This target is a NUDIX hydrolase from Eubacteriales, possibly one domain of a longer protein. Enzymes of this family typically cleave nucleoside diphosphates linked to another chemical group.

Target sequence: MLVRNCAGGLVFCGDKVFLLKNEKGEWVFPKGVIRNGDLSSEVAVRRVKEEAGISAEIISTAGHTSYEFFSVTRQKPVCNKITWFIMKSHNDEYKVNKEENFTDGGYFDIEEAMRLLTHSQDRALLNLSYKSFRELITA

The binder is a minibinder of 79 residues, and this is the first reference.

Starting binder sequence: DDDEEIEFLDLIKKALSKVAKFTFALLMTSNGKTTLYIELIDKNGKEYVFTFTFDASVELDDDFVADILSKVLSKIESQ

The predicted pose of the binder on its target:
Amino acid sequence: MLVRNCAGGLVFCGDKVFLLKNEKGEWVFPKGVIRNGDLSSEVAVRRVKEEAGISAEIISTAGHTSYEFFSVTRQKPVCNKITWFIMKSHNDEYKVNKEENFTDGGYFDIEEAMRLLTHSQDRALLNLSYKSFRELITA
Amino acid sequence: DDDEEIEFLDLIKKALSKVAKFTFALLMTSNGKTTLYIELIDKNGKEYVFTFTFDASVELDDDFVADILSKVLSKIESQ
Repeated sequence: MLVRNCAGGLVFCGDKVFLLKNEKGEWVFPKGVIRNGDLSSEVAVRRVKEEAGISAEIISTAGHTSYEFFSVTRQKPVCNKITWFIMKSHNDEYKVNKEENFTDGGYFDIEEAMRLLTHSQDRALLNLSYKSFRELITA
Repeated sequence: DDDEEIEFLDLIKKALSKVAKFTFALLMTSNGKTTLYIELIDKNGKEYVFTFTFDASVELDDDFVADILSKVLSKIESQ
């Protein structure tokens, strides 16, 4: 089984969350592979900046996800293990990195983000992360 | 800590893979509570979603993995 260690971010601006649209037409959160002993927090911040042009502040870890699937291309099981961070930006400026093959992006209110997210896993992550975010900013 | 939570998810995945097709787990700790969200597919193709919420002070050890597995098996076998 191939294991991929990744880190990513849910970036909130007010009551909106940032999503990217990939070349498959799927709406996803920014993330990237952790390499060469990089810290997961450093990877998450860097990928948010590289993929979305957002300078975001980590306010908490969000959690950990483990997703297992069979890769037809690789002809073997793959496990994506992702460390997620709750992040905040002070404005809604962004620039989708089309050189990374993202075709669209933006800040969406939570209801619309739930409709746009392709995978139930991402919807579960958003639901729990938004709840945590609201608790953190009102504490 | 992060390493403990990652190791726990690995243990959960290994345990559940023996009884179902494991597809996804999410572990998140916030405001003194830990949530474990699991998606599985049984041998008949039926999809299950489990959500467990517990105090963040609960140890994420083999005994707790066994407890989670027992609850999952009880639900699947009751079908």

The site on the target combines strands and helices. One strand runs from Ala62 to Glu68, with Cys79 to Thr83 and Ile86 on strands nearby. Beside them lie helical residues, from Ser120 to Glu135, plus Ser40. The surface is mixed: greasy at Ala124, Leu125 and Leu128, acidic at Glu68 and Glu135, basic at Lys81.

The binder meets it with its first helix and two strands. In strand 1, the backbones of Thr23, Ala25 and Leu27 hydrogen-bond with the backbones of the target's Glu68, Ser66 and His64, so strand lies against strand. Nothing here has been tested at the bench: structures and outcomes alike are computed, not measured.

Each design below carries two edits and is compared with the reference, the best design so far.

Q: Ala25 sits mid-strand, paired through its backbone with the target's Ser66, while Tyr37 on strand 2 packs against the target's Ala124. Relative to the reference, is the A25D and Y37H design a tighter or a looser binder?

A: Looser, by a large predicted margin; the reference stays. The model no longer places the binder with confidence, so there are no new contacts to read. Swapping an aromatic ring for a more polar one beside Ala124 may contribute, but the edits can't be separated.

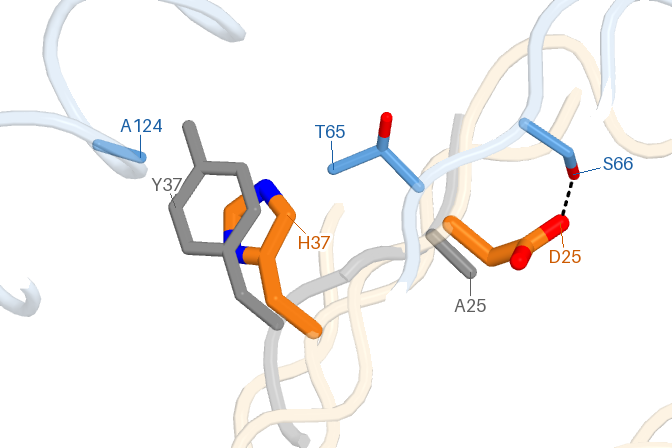
A25D and Y37H near the target's Thr65, Ser66 and Ala124, with old side chains gray, new ones orange and target residues blue. Only one of the repeated predictions is pictured each time, with dashes for its possible hydrogen bonds; the text follows the consensus of the predictions, so the two can differ.

Q: Ser30, at the end of strand 1, hydrogen-bonds to the target's Ser132, and Thr35 on strand 2 packs on its Leu128. Describe the binding consequence of S30T with T35Q.

A: Decline, and a large one by prediction, so neither edit is kept. Yet Thr30 keeps its hydrogen bond and adds packing on Ser132, Gln35 still packs on Leu128, and the binder's Asn31 gains a hydrogen bond to the target's Glu135. The contacts don't explain this result.

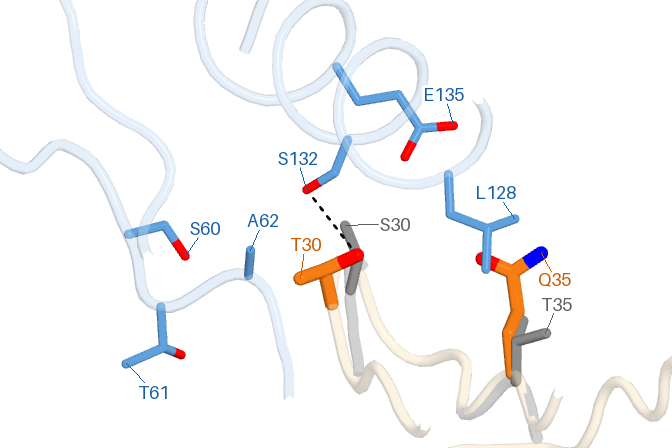
S30T and T35Q beside the target's Ser60, Thr61, Ala62, Leu128, Ser132 and Glu135.

Q: Thr23 pairs through its backbone with the target's Glu68. Glu39, on strand 2, hydrogen-bonds to the target's Ser120 and Gln121 and packs on Gln121. How does T23D with E39D alter the way the binder recognises the target?

A: Recognition is predicted to worsen greatly, and the reference is unchanged. Asp23 loses the backbone pairing and makes only slight contact, and Asp39 merely brushes Ser120. The binder's Phe22 leaves Glu68, while Phe24 shifts from Thr65 and Tyr67 towards Ser120 and Ala124. One likely factor is repulsion between Asp23 and the like-charged Glu68.

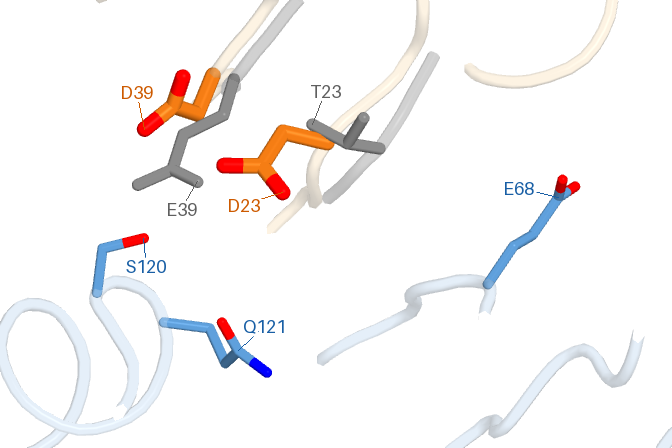
T23D and E39D with the target's Glu68, Ser120 and Gln121.

Q: Leu27 pairs through its backbone with the target's His64, and Glu39 holds Ser120 and Gln121. Does L27M with E39A reduce the binder's affinity for the target?

A: Yes, the model expects a large reduction, and the reference stands. Met27 keeps the backbone pairing, but Ala39 has no steady contact with the target. Lys13 picks up a hydrogen bond and packing at Ser66, and Phe22 trades Glu68 for Tyr67. Alanine has no polar group to replace glutamate's hydrogen bonds, which may matter here.

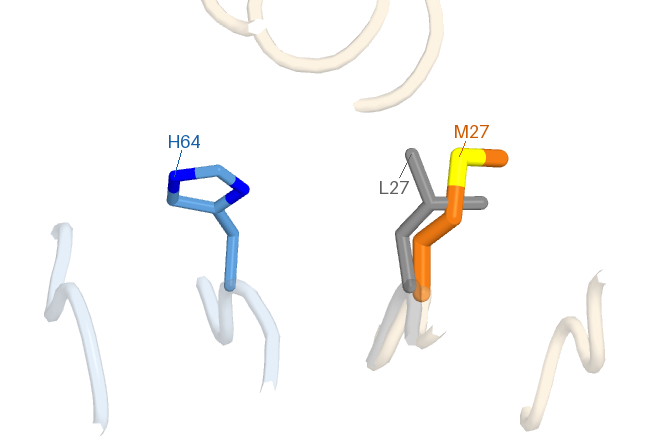
L27M beside the target's His64.

Q: Asp10, on the helix, forms a salt bridge with the target's Lys81, and Tyr37 packs on Ala124. Is the D10E and Y37M design tighter or looser than the reference?

A: Looser, with a large predicted loss; both edits are dropped. Glu10 still forms the salt bridge and Met37 still packs on Ala124. The listed contacts look intact, so they leave the drop unexplained.

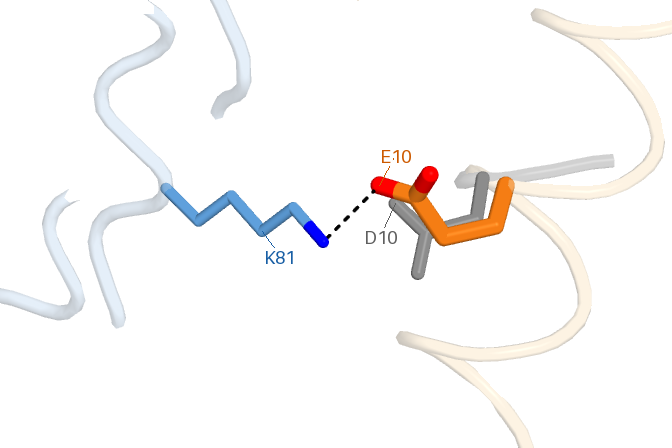
D10E beside the target's Lys81.

Q: Asp2, near the start of the helix, hydrogen-bonds to and packs on the target's His64; Glu39 keeps its place at Ser120 and Gln121. What does D2Q with E39M do to binding?

A: Decline, again large in the prediction, so the reference holds. Gln2 still packs on His64 but loses the hydrogen bond, and Met39 only grazes Ser120 and Gln121. Lys13 gains packing on Ser66, while Phe22 moves from Glu68 to Tyr67. Methionine's greasy side chain is probably a poor stand-in for glutamate beside these polar residues.

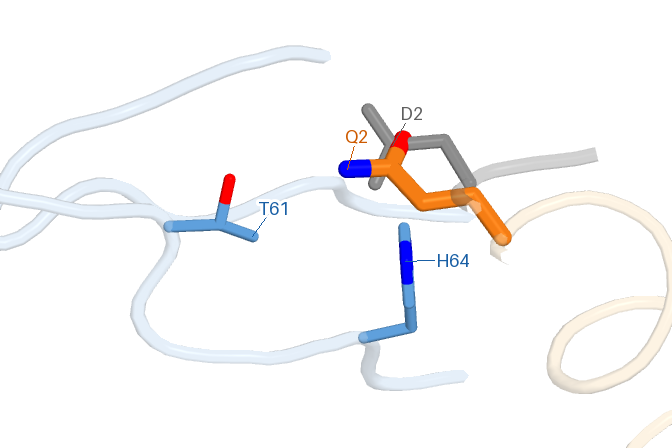
D2Q beside the target's Thr61 and His64.

Q: Lys13, on the helix, packs on the target's Glu68 and forms a salt bridge with it. Met28, on strand 1, packs among Ala62, Gly63, Leu128 and Ser129. How does K13R with M28E change recognition?

A: Recognition is predicted to be much worse, and the reference stays put. No reliable placement of the binder emerges, so the fate of either contact is unknown. K13R preserves the positive charge, whereas M28E puts a negative charge in a largely nonpolar spot. That makes M28E the likelier problem, though the pair doesn't prove it.

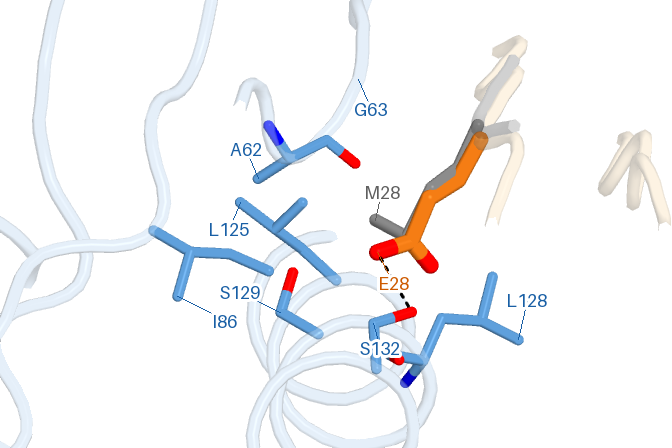
M28E among the target's Ala62, Gly63, Ile86, Leu125, Leu128, Ser129 and Ser132.

Q: Phe24, on strand 1, packs on the target's Thr65, Tyr67 and Gln121, and Ser30 hydrogen-bonds to Ser132. Does F24E with S30Y reduce the affinity?

A: Yes, by a large predicted amount, and neither edit is carried forward. Once more the model can't settle on a pose. Exchanging an aromatic ring for a negative charge beside Tyr67 is a plausible cause, but the much bulkier residue at position 30 could also be to blame.

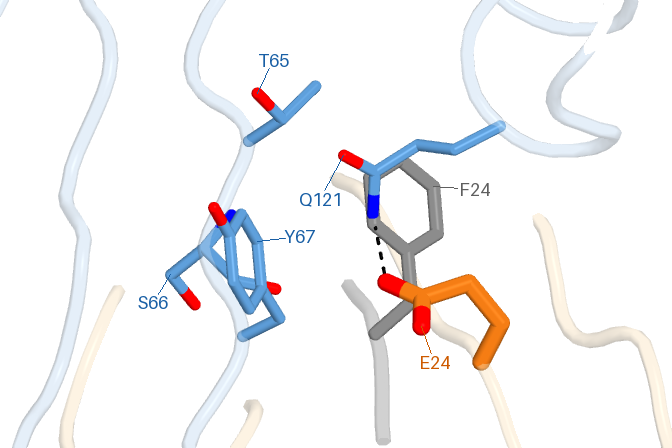
F24E near the target's Thr65, Ser66, Tyr67 and Gln121.

Q: Glu5, on the helix, hydrogen-bonds to and packs on the target's His64, the same residue that Leu27 pairs with through its backbone. Is the E5Q and L27H design tighter or looser?

A: Looser, and the computed loss is large; the reference remains. Gln5 keeps both its contacts and His27 keeps the backbone pairing. Lys13 even gains a hydrogen bond to Ser66, though Phe22 comes off Glu68. These small shifts don't account for so large a drop.

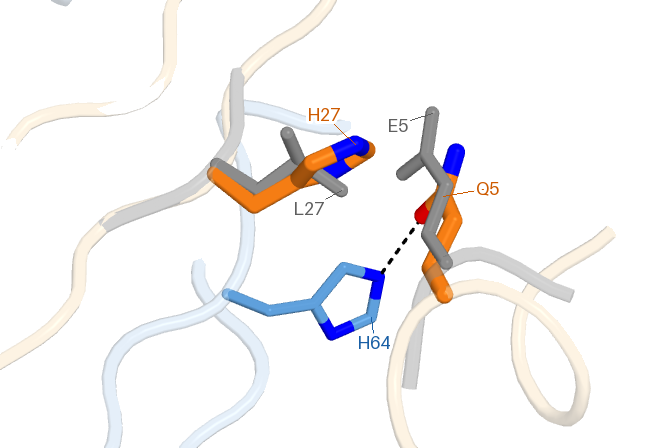
L27H and E5Q beside the target's His64.

Q: Phe22, at the start of strand 1, packs on the target's Glu68, and Tyr37 packs on Ala124. What verdict describes the effect of F22K with Y37A?

A: Decline, large by prediction, leaving the reference as it was. The model gives no trustworthy pose. Lysine's charge might seem to suit Glu68, but alanine is far smaller than tyrosine, and the lost bulk at position 37 may outweigh that.

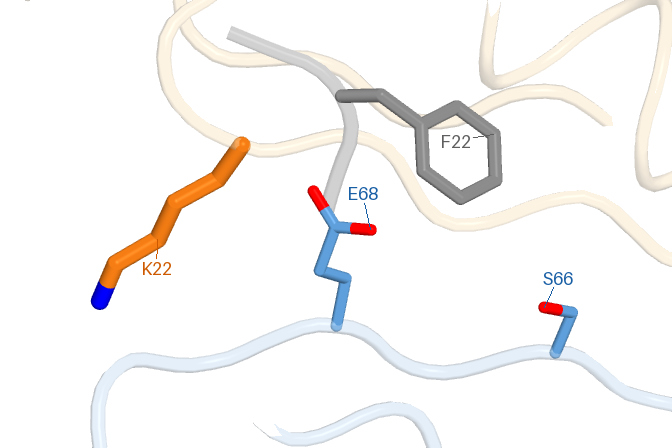
F22K laid onto the earlier design's pose, beside the target's Ser66 and Glu68.

Q: Phe24 packs on Thr65, Tyr67 and Gln121 of the target, and its strand neighbour Leu26 packs on Thr65, Ala124, Leu125 and Leu128. How does F24A with L26I alter recognition?

A: Recognition is predicted to worsen, plainly but less severely than in the designs above. The reference is kept. Ala24 holds only Gln121, and Ile26 loses Leu128. Glu39 now hydrogen-bonds to the backbone of Gln121 instead of its side chain, and no longer packs there. The thinner packing may contribute, but which edit matters is unclear.

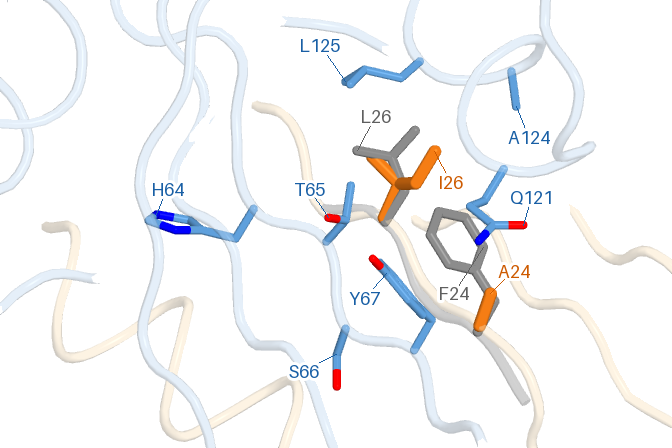
L26I and F24A near the target's His64, Thr65, Ser66, Tyr67, Gln121, Ala124 and Leu125.

Q: Glu5 hydrogen-bonds to and packs on the target's His64, and Phe24 packs on Thr65, Tyr67 and Gln121. Does E5A with F24A reduce the binder's affinity?

A: No, it is predicted to raise it, a plain gain, so Ala5 and Ala24 both enter the reference. Ala5 still packs on His64 without the hydrogen bond, and Ala24 keeps Tyr67 and Gln121 but gives up Thr65. Tyr37 gains a hydrogen bond to Ser120 and packing on Gln121, and Glu39 again turns to Gln121's backbone. The new Tyr37 contacts may offset what is lost. Neither edit can be credited alone.

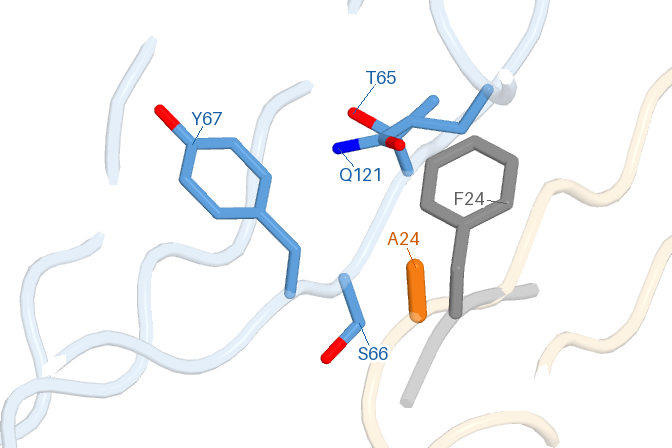
F24A near the target's Thr65, Ser66, Tyr67 and Gln121.

Q: In the updated reference, Phe22 packs on the target's Glu68, and Asn31, in the loop after strand 1, hydrogen-bonds to its Glu135. Is the F22Y and N31H design tighter or looser?

A: Looser, by a plain predicted margin, so Phe22 and Asn31 stay. Tyr22 keeps Glu68 and adds a hydrogen bond to Ser66, while His31 keeps its hydrogen bond and adds packing on Glu135. On contacts alone this looks richer, so the reason lies outside what they show.

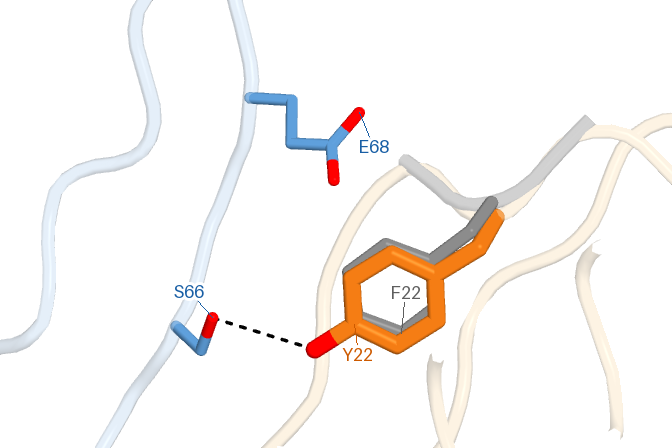
F22Y beside the target's Ser66 and Glu68.

Q: Ile6, on the helix, makes only faint contact with the target's His64, Lys81 and Thr83, and Thr23 pairs through its backbone with Glu68. What does I6F with T23K do to binding?

A: Improvement, a plain one by prediction, and both edits join the reference. Phe6 packs firmly on His64, Lys81 and Ile82. Lys23 keeps the backbone pairing, and the binder's Asp2 gains packing on Thr83. Phenylalanine's larger surface probably helps, though T23K may share the credit.

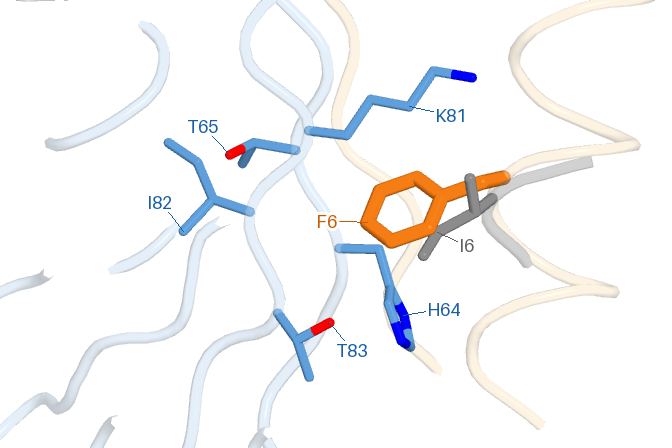
I6F near the target's His64, Thr65, Lys81, Ile82 and Thr83.

Q: Asp2 now hydrogen-bonds to the target's Ser40 and His64 and packs on His64 and Thr83. Phe6 packs on His64, Lys81 and Ile82. How does D2S with F6D alter recognition?

A: Recognition is predicted to worsen, plainly, so Asp2 and Phe6 remain. Ser2 has only loose contact with His64 and Thr83, and Asp6 touches little beyond Lys81. A small charged residue can't replace phenylalanine's greasy surface, which is a likely part of the loss.

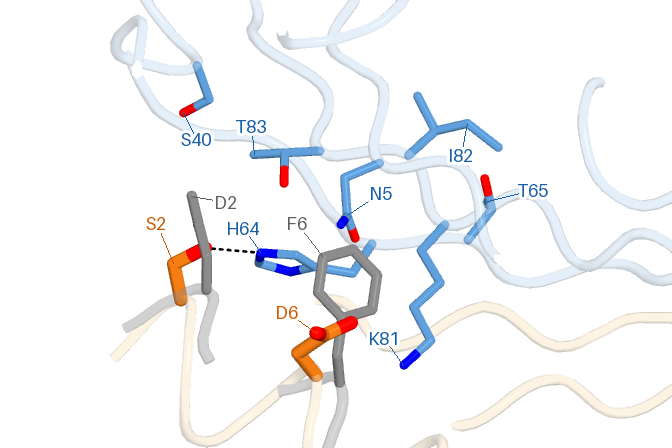
F6D and D2S near the target's Asn5, Ser40, His64, Thr65, Lys81, Ile82 and Thr83.

Q: Leu9, on the helix, packs on the target's His64 and Ser66, and Lys13 packs on and forms a salt bridge with Glu68. Does L9N with K13Y reduce the affinity?

A: Yes, with a large predicted loss, and the reference is retained. Asn9 gains hydrogen bonds to Ser66 and to the backbone of His64, but no longer packs on His64. Tyr13 just skims Met1 and Glu68. Phe22 also leaves Glu68, and Leu26 trades Thr65 for Gly63. Tyrosine is neutral and can't replace lysine's salt bridge, a probable factor.

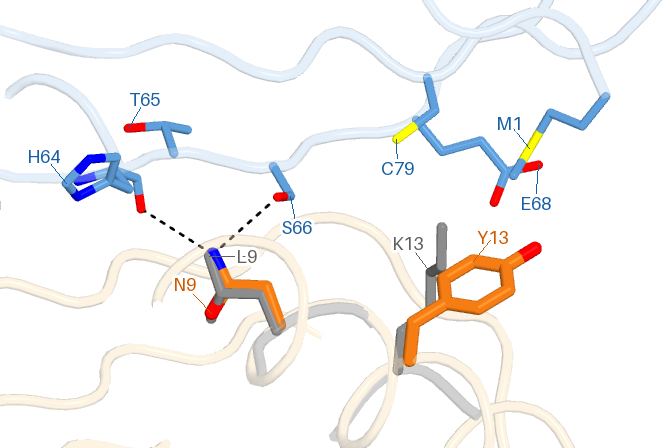
L9N and K13Y near the target's Met1, His64, Thr65, Ser66, Glu68 and Cys79.

The best design therefore carries E5A, F24A, I6F and T23K. It is predicted to bind far better than the starting binder, and its modelled interface is confident.

Final binder sequence: DDDEAFEFLDLIKKALSKVAKFKAALLMTSNGKTTLYIELIDKNGKEYVFTFTFDASVELDDDFVADILSKVLSKIESQ

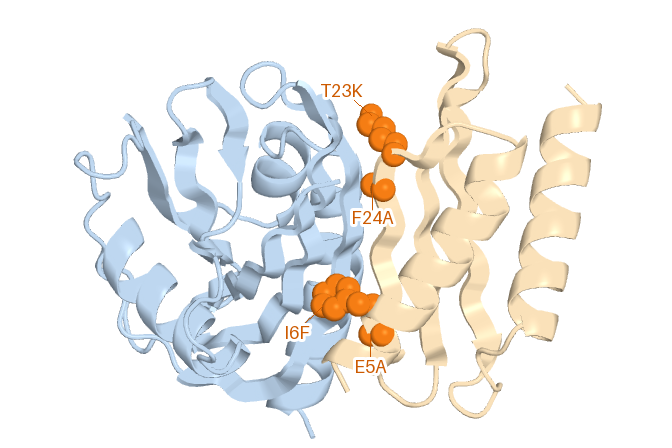
The whole final complex, with the target pale blue, the binder pale orange and the side chains that differ from the start shown as orange spheres.

So what does this target want from a binder? The predictions favor a strand whose backbone pairs with His64, Ser66 and Glu68, through binder positions 27, 25 and 23. On the helix, they favor a large aromatic at position 6, over His64, Lys81 and Ile82, and leucine at 9. Acidic residues suit position 2, near Ser40 and His64, and position 10, facing Lys81. Lysine suits position 13, facing Glu68.

On the strands, phenylalanine at 22, leucine at 26 and methionine at 28 supply greasy packing. Tyrosine at 37 and glutamate at 39 serve Ser120 and Gln121; every replacement tried at either position came out far worse, though always with a second edit. Alanine is accepted at 5 and 24, at least when the two come together.

Best avoided, it seems, are negative charge at 6, 23, 24 or 28 and the loss of lysine at 13. Because the edits came in pairs, these remain leanings rather than proofs. Several designs also kept or even gained contacts and still fared worse in the predictions, so a fuller list of contacts is no guarantee of a better binder.